User: The target is ferrochelatase from Bacillales: MRGIVLLNPNYKIGDLHTNESFAIQKIVTDKYMEEKNISPVILNPYQIHLYYTIPHELLFNLQNRKTDQIDCLVLHSPETIERFIYIYPEKWLELCGYFKEIISVATQTPVRKYEAN

The starting binder is an antibody Fv: VH: EVQLVQSGAEVKKPGASVKVSCKASGYTLRDSVMHWVRQAPGQGLEWIGGIAVGNGLKKYRQKFQGRVTMTADTSTSTVYMELSSLRSEDTAVYYCARLGSEKIGGRTAYMIDVWGQGTLVTVSS VL: DVQVTQSPSSLSASVGDRVTITCRSSQSLIADLGENLLSWYLHKPGKAPQLLIYEASIRESGVPDRFSGSGSGTDFTLTISSLQPEDFATYYCMQINRLPFTFGQGTKVEIK

Structure prediction before any mutation:
Amino acid sequence: MRGIVLLNPNYKIGDLHTNESFAIQKIVTDKYMEEKNISPVILNPYQIHLYYTIPHELLFNLQNRKTDQIDCLVLHSPETIERFIYIYPEKWLELCGYFKEIISVATQTPVRKYEAN
Amino acid sequence: EVQLVQSGAEVKKPGASVKVSCKASGYTLRDSVMHWVRQAPGQGLEWIGGIAVGNGLKKYRQKFQGRVTMTADTSTSTVYMELSSLRSEDTAVYYCARLGSEKIGGRTAYMIDVWGQGTLVTVSS
Amino acid sequence: DVQVTQSPSSLSASVGDRVTITCRSSQSLIADLGENLLSWYLHKPGKAPQLLIYEASIRESGVPDRFSGSGSGTDFTLTISSLQPEDFATYYCMQINRLPFTFGQGTKVEIK
Repeated sequence: MRGIVLLNPNYKIGDLHTNESFAIQKIVTDKYMEEKNISPVILNPYQIHLYYTIPHELLFNLQNRKTDQIDCLVLHSPETIERFIYIYPEKWLELCGYFKEIISVATQTPVRKYEAN
Repeated sequence: EVQLVQSGAEVKKPGASVKVSCKASGYTLRDSVMHWVRQAPGQGLEWIGGIAVGNGLKKYRQKFQGRVTMTADTSTSTVYMELSSLRSEDTAVYYCARLGSEKIGGRTAYMIDVWGQGTLVTVSS
Repeated sequence: DVQVTQSPSSLSASVGDRVTITCRSSQSLIADLGENLLSWYLHKPGKAPQLLIYEASIRESGVPDRFSGSGSGTDFTLTISSLQPEDFATYYCMQINRLPFTFGQGTKVEIK
């Protein structure tokens, strides 16, 4: 099973500082990746981290690859991506298309994709 | 042509609920975000919240959290906003407004472009 | 929350005047692609708000070219080069860079 972790350094968990919230996001998602035996996908050979923090950068890197769908995109919670969804809804749709499922570890429930019309 | 048509004016007592509808036409509702904005008498515009229709993700301004519910019915191309436990300060004109998009150069630009005609909700004893 | 402050709160002007309205944000409105997520609206009583300018400087289709927007980051300006009778209204700026979305308090443009 192959996955990508997307974290949000600007998201606050409750009243925590953003630095502490980011550390929690990383710990929670790293634990999930280990427990589920999910191998991280590296899209750029010069990538310093095993995670992404900028959804547009992730999408750009995915667009430059000829690849099968990746098994999952792993988020801490739906709130970590909500700004991107509300500001760039068509980009979110495109991003979702690269993954078989979207996982929010805090809920353990996939973020809802589109309903068929 | 993109249009948003809202339900008619409502008169409510304090403590009641109101549900305003917004029927969309001329675009695919499922692909975008619908926002709700209100204007109380003598006041400016205030964002209430929005719903990303395709995935049902909802965000509300904190002051409305717990009193507002936004839903969508893609089969009828209609978005709803329900506000409960109404108070006199909830008297306002309520607007739905969509997040639109345009191709400009090599990218897509997003903006809130089309608004419904507004729904007056009056809360009085 | 991002605070957006308009100036002036009201002004009186004559047909043909050049009108300038400013909008200042408590945080930068430069978003992920370098765009400024600040819009300008015209609002008349009993009518829906009308989009004039998006991304700080791009005129919406069908909006007369006497309306122009400028600025970047935190400071933005709406200019009406030659005020027309139909331009007497309240003008709002709105940011959509951060949730919750926020409006300026409005600028009422009245006939002198």

Where is the site?

Expert: It spans the mostly helical stretch from Pro78 to Leu93, plus His56 and loop residues between Val111 and Asn117. Target residues have no prefix, while H: and L: mark the antibody's heavy and light chains, each numbered sequentially. All structures here are modeled, so every effect on binding is a prediction rather than a measurement.

User: What does the first step, H:p.Gly54Glu/H:p.Ser101His, do?

Expert: Predicted affinity falls, so the starting design stays. The swaps add an acid to CDR-H2 and a ring to CDR-H3. Neither this variant nor the start can be placed reliably on the target, so contacts cannot explain the drop.

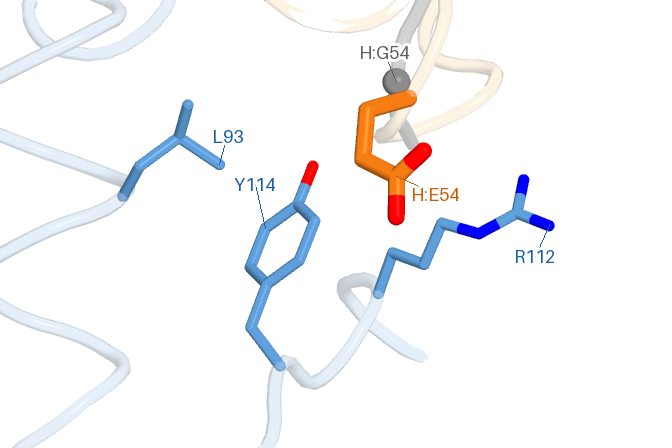
H:p.Gly54Glu near Leu93, Arg112 and Tyr114, with the old side chain gray, the new one orange and target residues blue. These views use one predicted model apiece and draw its polar contacts as dashes; the text goes by what most predictions agree on, which may be fewer bonds.

User: And H:p.Asn55Phe?

Expert: Predicted affinity rises, making this the best design so far. The antibody now has a well-defined placement, with H:Phe55 in CDR-H2 lying against Ile85, Trp92 and Leu93. An aromatic ring probably suits this hydrophobic patch better than a small polar amide does.

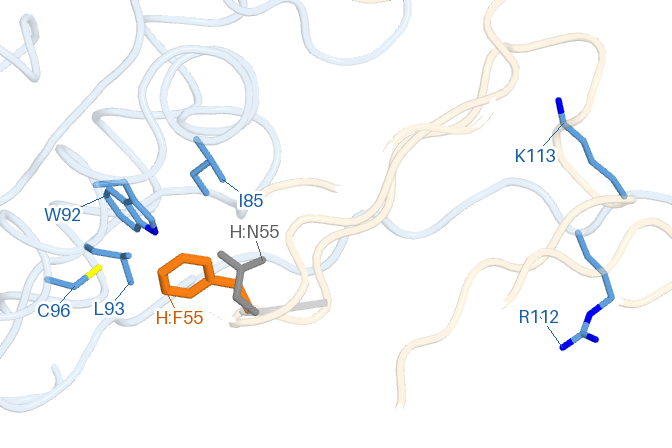
H:p.Asn55Phe beside Ile85, Trp92 and Leu93.

User: What about H:p.His35Leu/L:p.Leu33Trp?

Expert: Predicted affinity falls, and both swaps are dropped. In CDR-H1, H:His35 rests against Tyr86, whereas leucine finds no lasting partner. In CDR-L1, L:Trp33 keeps the contact with His56 and adds a hydrogen bond to it, but loses leucine's contact with Tyr88. H:Leu99 also picks up Ile87. The lost tyrosine contacts may outweigh these gains, though the two swaps' effects cannot be separated.

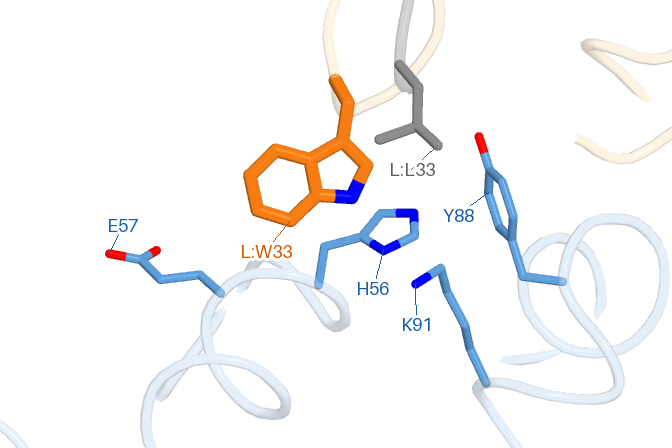
L:p.Leu33Trp with His56, Glu57, Tyr88 and Lys91.

User: How does L:p.Asp32Ile fare?

Expert: Predicted affinity falls sharply, so the aspartate stays. This CDR-L1 residue forms a salt bridge with Arg83, a hydrogen bond to His56 and a backbone hydrogen bond to Tyr88, and it nestles against both rings. With isoleucine, the complex has no reliable arrangement. A hydrocarbon side chain offers neither charge nor hydrogen bonding, which likely explains the loss.

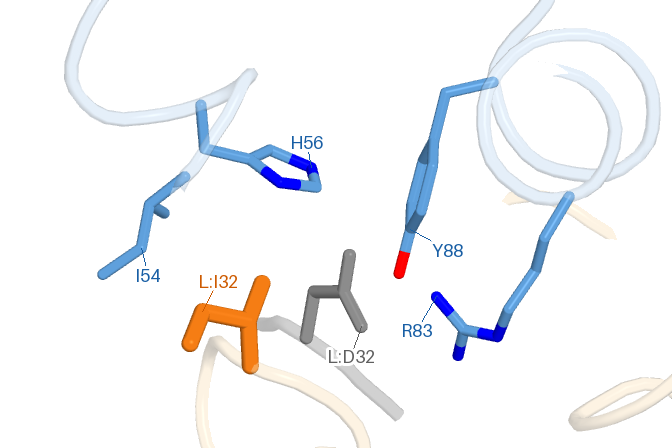
L:p.Asp32Ile among Ile54, His56, Arg83 and Tyr88.

User: What happens with H:p.Phe55Leu/H:p.Lys59Tyr?

Expert: There is a large fall in predicted affinity, and neither CDR-H2 swap is kept. Beforehand, H:Phe55 covers Ile85, Trp92 and Leu93, while H:Lys59 lies along Glu82 and Tyr86, with a salt bridge to the former and a backbone hydrogen bond to the latter. Afterward, the antibody's placement is uncertain. The smaller hydrophobic side chain, the missing positive charge or both could be responsible.

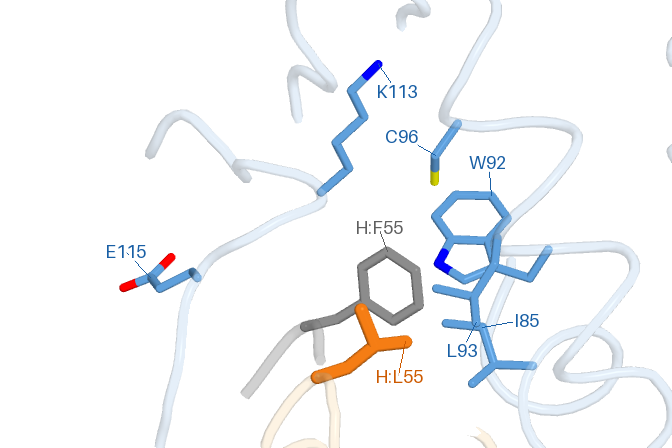
H:p.Phe55Leu near Ile85, Trp92 and Leu93.

User: And H:p.Asp31Thr/H:p.Glu102Lys?

Expert: Predicted affinity rises, and both swaps join H:Phe55 in the best design so far. In CDR-H1, H:Asp31 contacts Leu93, whereas threonine meets Tyr114. Elsewhere, H:Ala52 gains a contact with Tyr86. Position H:102 in CDR-H3 has no consistent partner as either glutamate or lysine. Shedding negative charge might help at a site containing several glutamates, but neither swap can take the credit alone.

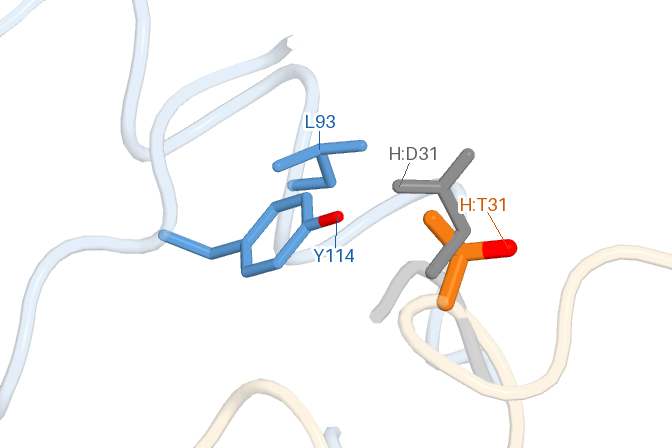
H:p.Asp31Thr with Leu93 and Tyr114.

User: What comes of H:p.Phe55Asn/L:p.Glu60Phe?

Expert: Predicted affinity falls steeply, so the pair is discarded. In the best design so far, H:Phe55 touches Ile85, Pro89, Trp92 and Tyr114. Asparagine instead lies against Arg112 and hydrogen-bonds to its backbone. Position L:60 in CDR-L2 makes no sustained contact before or after, so the lost hydrophobic packing is the likelier cause, although this step does not isolate it.

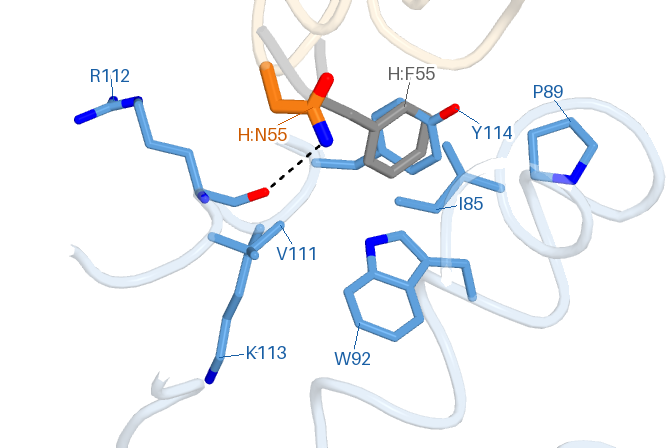
H:p.Phe55Asn amid Ile85, Pro89, Trp92, Arg112 and Tyr114.

User: What does L:p.Ala31Ile do?

Expert: Predicted affinity falls a long way, and the swap is rejected. L:Ala31 in CDR-L1 only grazes Arg83 and Tyr88, yet with isoleucine no dependable binding mode emerges. Space may be tight here, so a bulky branched side chain could disturb neighboring L:Asp32, which engages those same target residues.

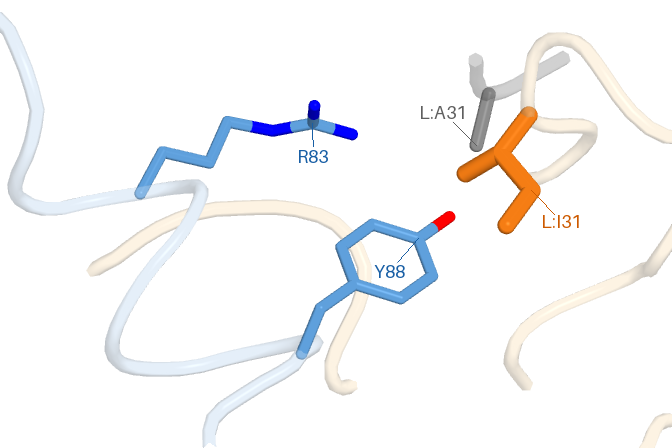
L:p.Ala31Ile next to Arg83 and Tyr88.

User: And H:p.Phe55Asn by itself?

Expert: Predicted affinity again falls sharply, so phenylalanine remains. Its contacts with Ile85, Pro89, Trp92 and Tyr114 give way to asparagine's contact with Arg112, and H:Ala52 loses Tyr86. This swap alone is enough for a large loss, supporting the idea that the patch needs a broad nonpolar partner.

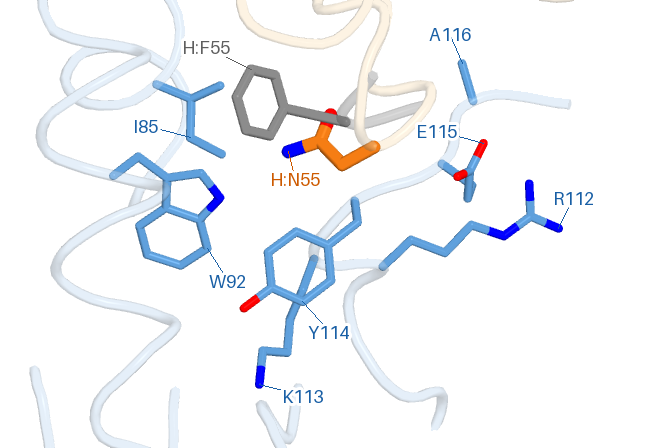
H:p.Phe55Asn with Ile85, Trp92, Arg112 and Tyr114.

User: How about H:p.Lys103Thr?

Expert: Predicted affinity is essentially unchanged, and the swap is not carried forward. Neither residue holds a contact with the target from this CDR-H3 position, which fits its apparent tolerance of a shorter, uncharged side chain.

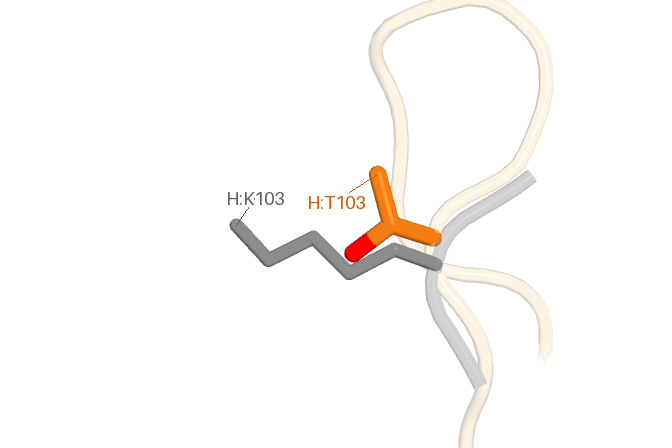
H:p.Lys103Thr, with no target residue near enough to draw.

User: What is the effect of L:p.Leu37Val?

Expert: Predicted affinity falls, so leucine stays. L:Leu37 in CDR-L1 leans on Ile87, and valine loses that contact. Both are hydrophobic, but valine is a carbon shorter and probably cannot span the gap.

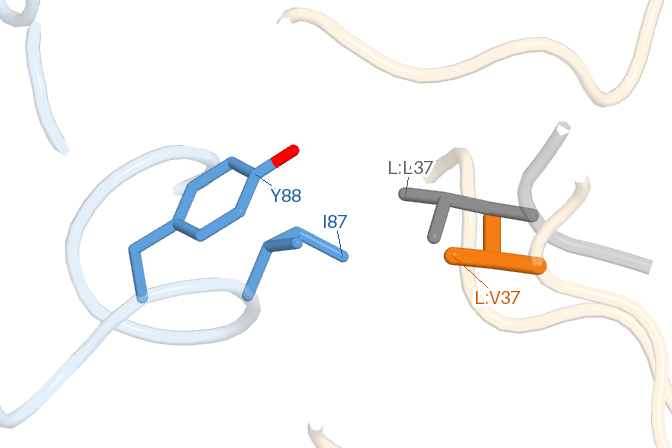
L:p.Leu37Val near Ile87 and Tyr88.

User: And H:p.Leu99Ser/L:p.Ala31Gly?

Expert: Predicted affinity rises strongly, and both swaps enter the best design so far. In CDR-H3, H:Leu99 presses against Pro89, while serine merely brushes Tyr86 and Pro89. L:Gly31, like the alanine, hardly reaches Arg83 and Tyr88.

The gains appear elsewhere. H:Ile51 makes a backbone hydrogen bond to Tyr86, L:Phe101 meets that same tyrosine, and L:Leu33 settles against Tyr88. Meanwhile H:Ala52 loses Tyr86, H:Phe55 loses Tyr114 and H:Leu57 loses Ile85. Smaller residues may let the antibody reseat around the two target tyrosines, 86 and 88, but each swap's share is unknown.

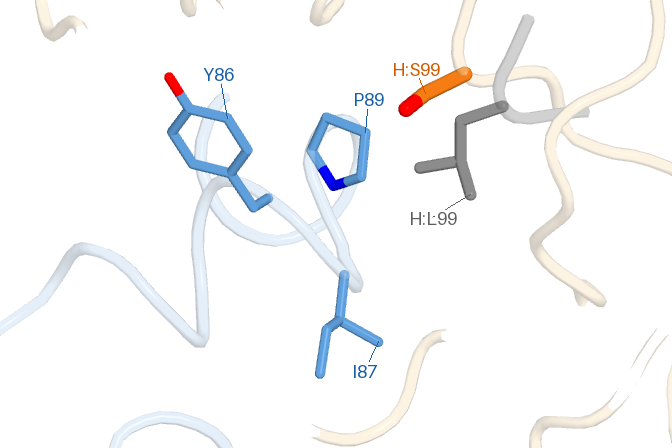
H:p.Leu99Ser beside Tyr86, Ile87 and Pro89.

User: What follows from H:p.Phe55Asn/H:p.Ser99Leu?

Expert: Predicted affinity falls heavily, and neither swap is adopted. H:Phe55 now sits against Pro78, Ile85, Trp92 and Val111, whereas asparagine reaches only Arg112. H:Leu99 restores the firmer contact with Pro89, but H:Ile51 loses its hydrogen bond to Tyr86, L:Leu37 loses Ile87, and H:Thr31 shifts from Leu93 to Tyr114. Since asparagine alone is already costly, this step cannot show how much the serine matters.

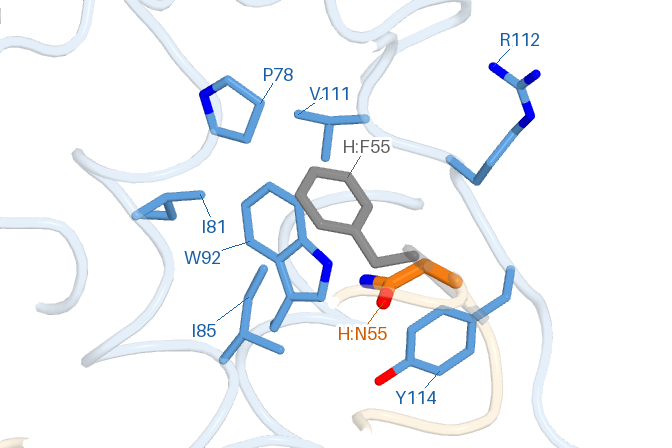
H:p.Phe55Asn among Pro78, Ile85, Trp92, Val111 and Arg112.

User: What about H:p.Val33Ile/H:p.Leu57Ile?

Expert: With this pair predicted affinity falls, so both are set aside. In CDR-H1, H:Ile33 adds Ile85 and Pro89 to valine's contact with Tyr86. In CDR-H2, H:Ile57 keeps the backbone hydrogen bond to Tyr86 but loses leucine's packing against Glu82 and Tyr86. Elsewhere, H:Arg30 gains a hydrogen bond to the Asn117 backbone, H:Phe55 regains Tyr114, and L:Leu37 loses Ile87. The lost packing may be worth more than the additions, though neither swap can be singled out.

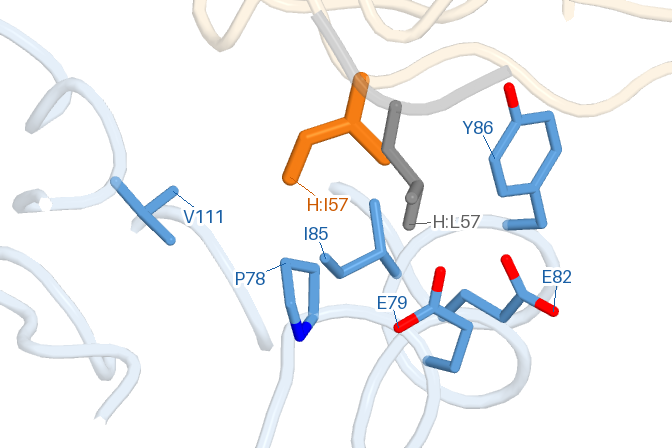
H:p.Leu57Ile with Glu82, Ile85 and Tyr86.

User: How does H:p.Arg30Leu compare?

Expert: Predicted affinity holds about level, and arginine is retained. H:Arg30 in CDR-H1 skims Tyr114 and Glu115. Leucine makes a fuller contact with Tyr114, but H:His35 loses Tyr86. These changes may cancel, or both may be minor.

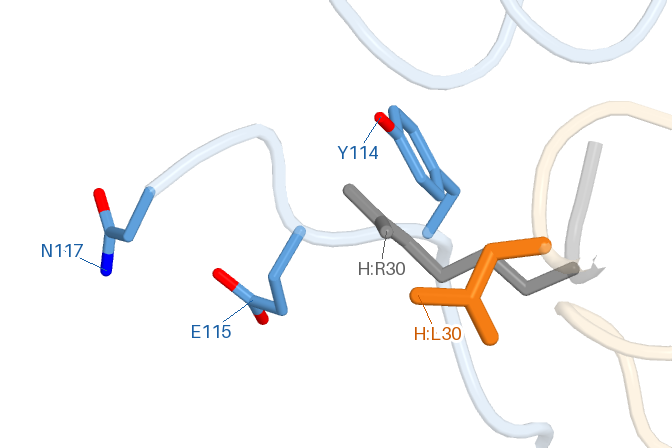
H:p.Arg30Leu near Tyr114, Glu115 and Asn117.

User: And H:p.Arg30Ser/L:p.Leu33Arg?

Expert: Predicted affinity stays about the same, so the best design so far stands. H:Ser30 touches Tyr114 and Glu115 only lightly, as arginine does. L:Arg33 keeps His56, loses Tyr88 and brings a positive charge close to Lys91. That looks unfavorable, so the contacts do not explain the neutral result.

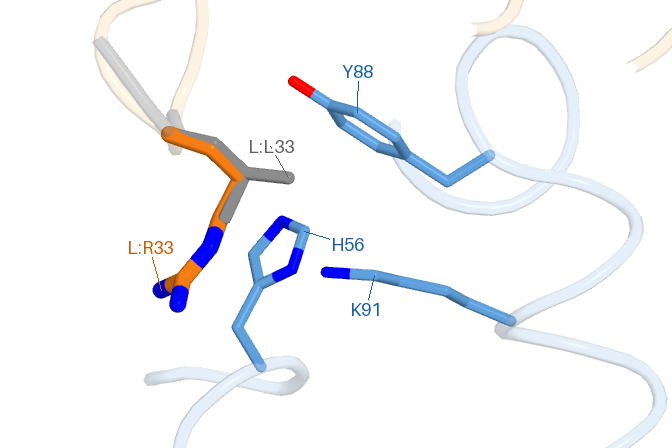
L:p.Leu33Arg beside His56, Tyr88 and Lys91.

User: Which design ranks highest overall?

Expert: The one carrying H:p.Asp31Thr/H:p.Asn55Phe/H:p.Leu99Ser/H:p.Glu102Lys/L:p.Ala31Gly. Its predicted affinity is far above that of the start, and its interface is modeled with confidence.

Its sequence is: VH: EVQLVQSGAEVKKPGASVKVSCKASGYTLRTSVMHWVRQAPGQGLEWIGGIAVGFGLKKYRQKFQGRVTMTADTSTSTVYMELSSLRSEDTAVYYCARSGSKKIGGRTAYMIDVWGQGTLVTVSS VL: DVQVTQSPSSLSASVGDRVTITCRSSQSLIGDLGENLLSWYLHKPGKAPQLLIYEASIRESGVPDRFSGSGSGTDFTLTISSLQPEDFATYYCMQINRLPFTFGQGTKVEIK

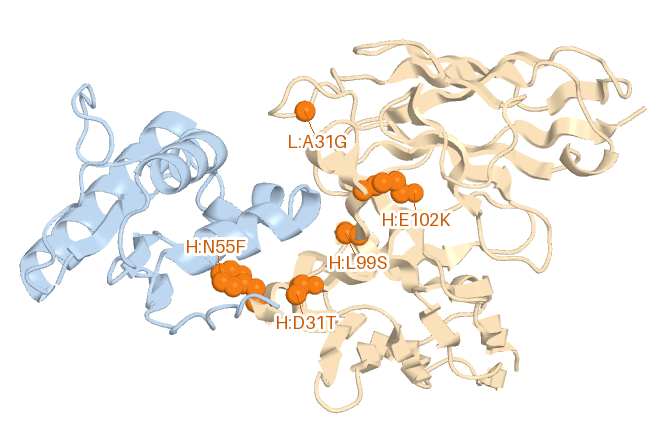
The whole final complex, with the target pale blue, the binder pale orange and side chains that differ from the start as orange spheres.

User: What does this target want from a binder?

Expert: The predictions favor a large hydrophobic ring at H:55, facing Ile85 and Trp92, and an aspartate at L:32, engaging His56, Arg83 and Tyr88. They also favor leucine's reach at L:37, against Ile87. Single swaps support each of these.

Tyr86 is a hub of the modeled interface. H:Val33, H:His35, H:Leu57, H:Lys59, L:Leu99 and L:Phe101 surround it, and CDR-H2 adds backbone hydrogen bonds. H:Lys59 also pairs with Glu82, suggesting a need for positive charge there. In CDR-H3, H:Tyr110 covers Tyr88, Pro89 and Glu90, and H:Ser101 hydrogen-bonds to Glu90. Small residues at H:99 and L:31 are favored as a pair, as is H:Thr31 with H:Lys102, while H:30 and H:103 appear tolerant of the swaps tried.

The predictions argue against asparagine at H:55, a hydrophobic replacement for L:Asp32, bulk at L:31 and a shorter side chain at L:37. They also discourage giving up packing around Tyr86 in exchange for new contacts elsewhere.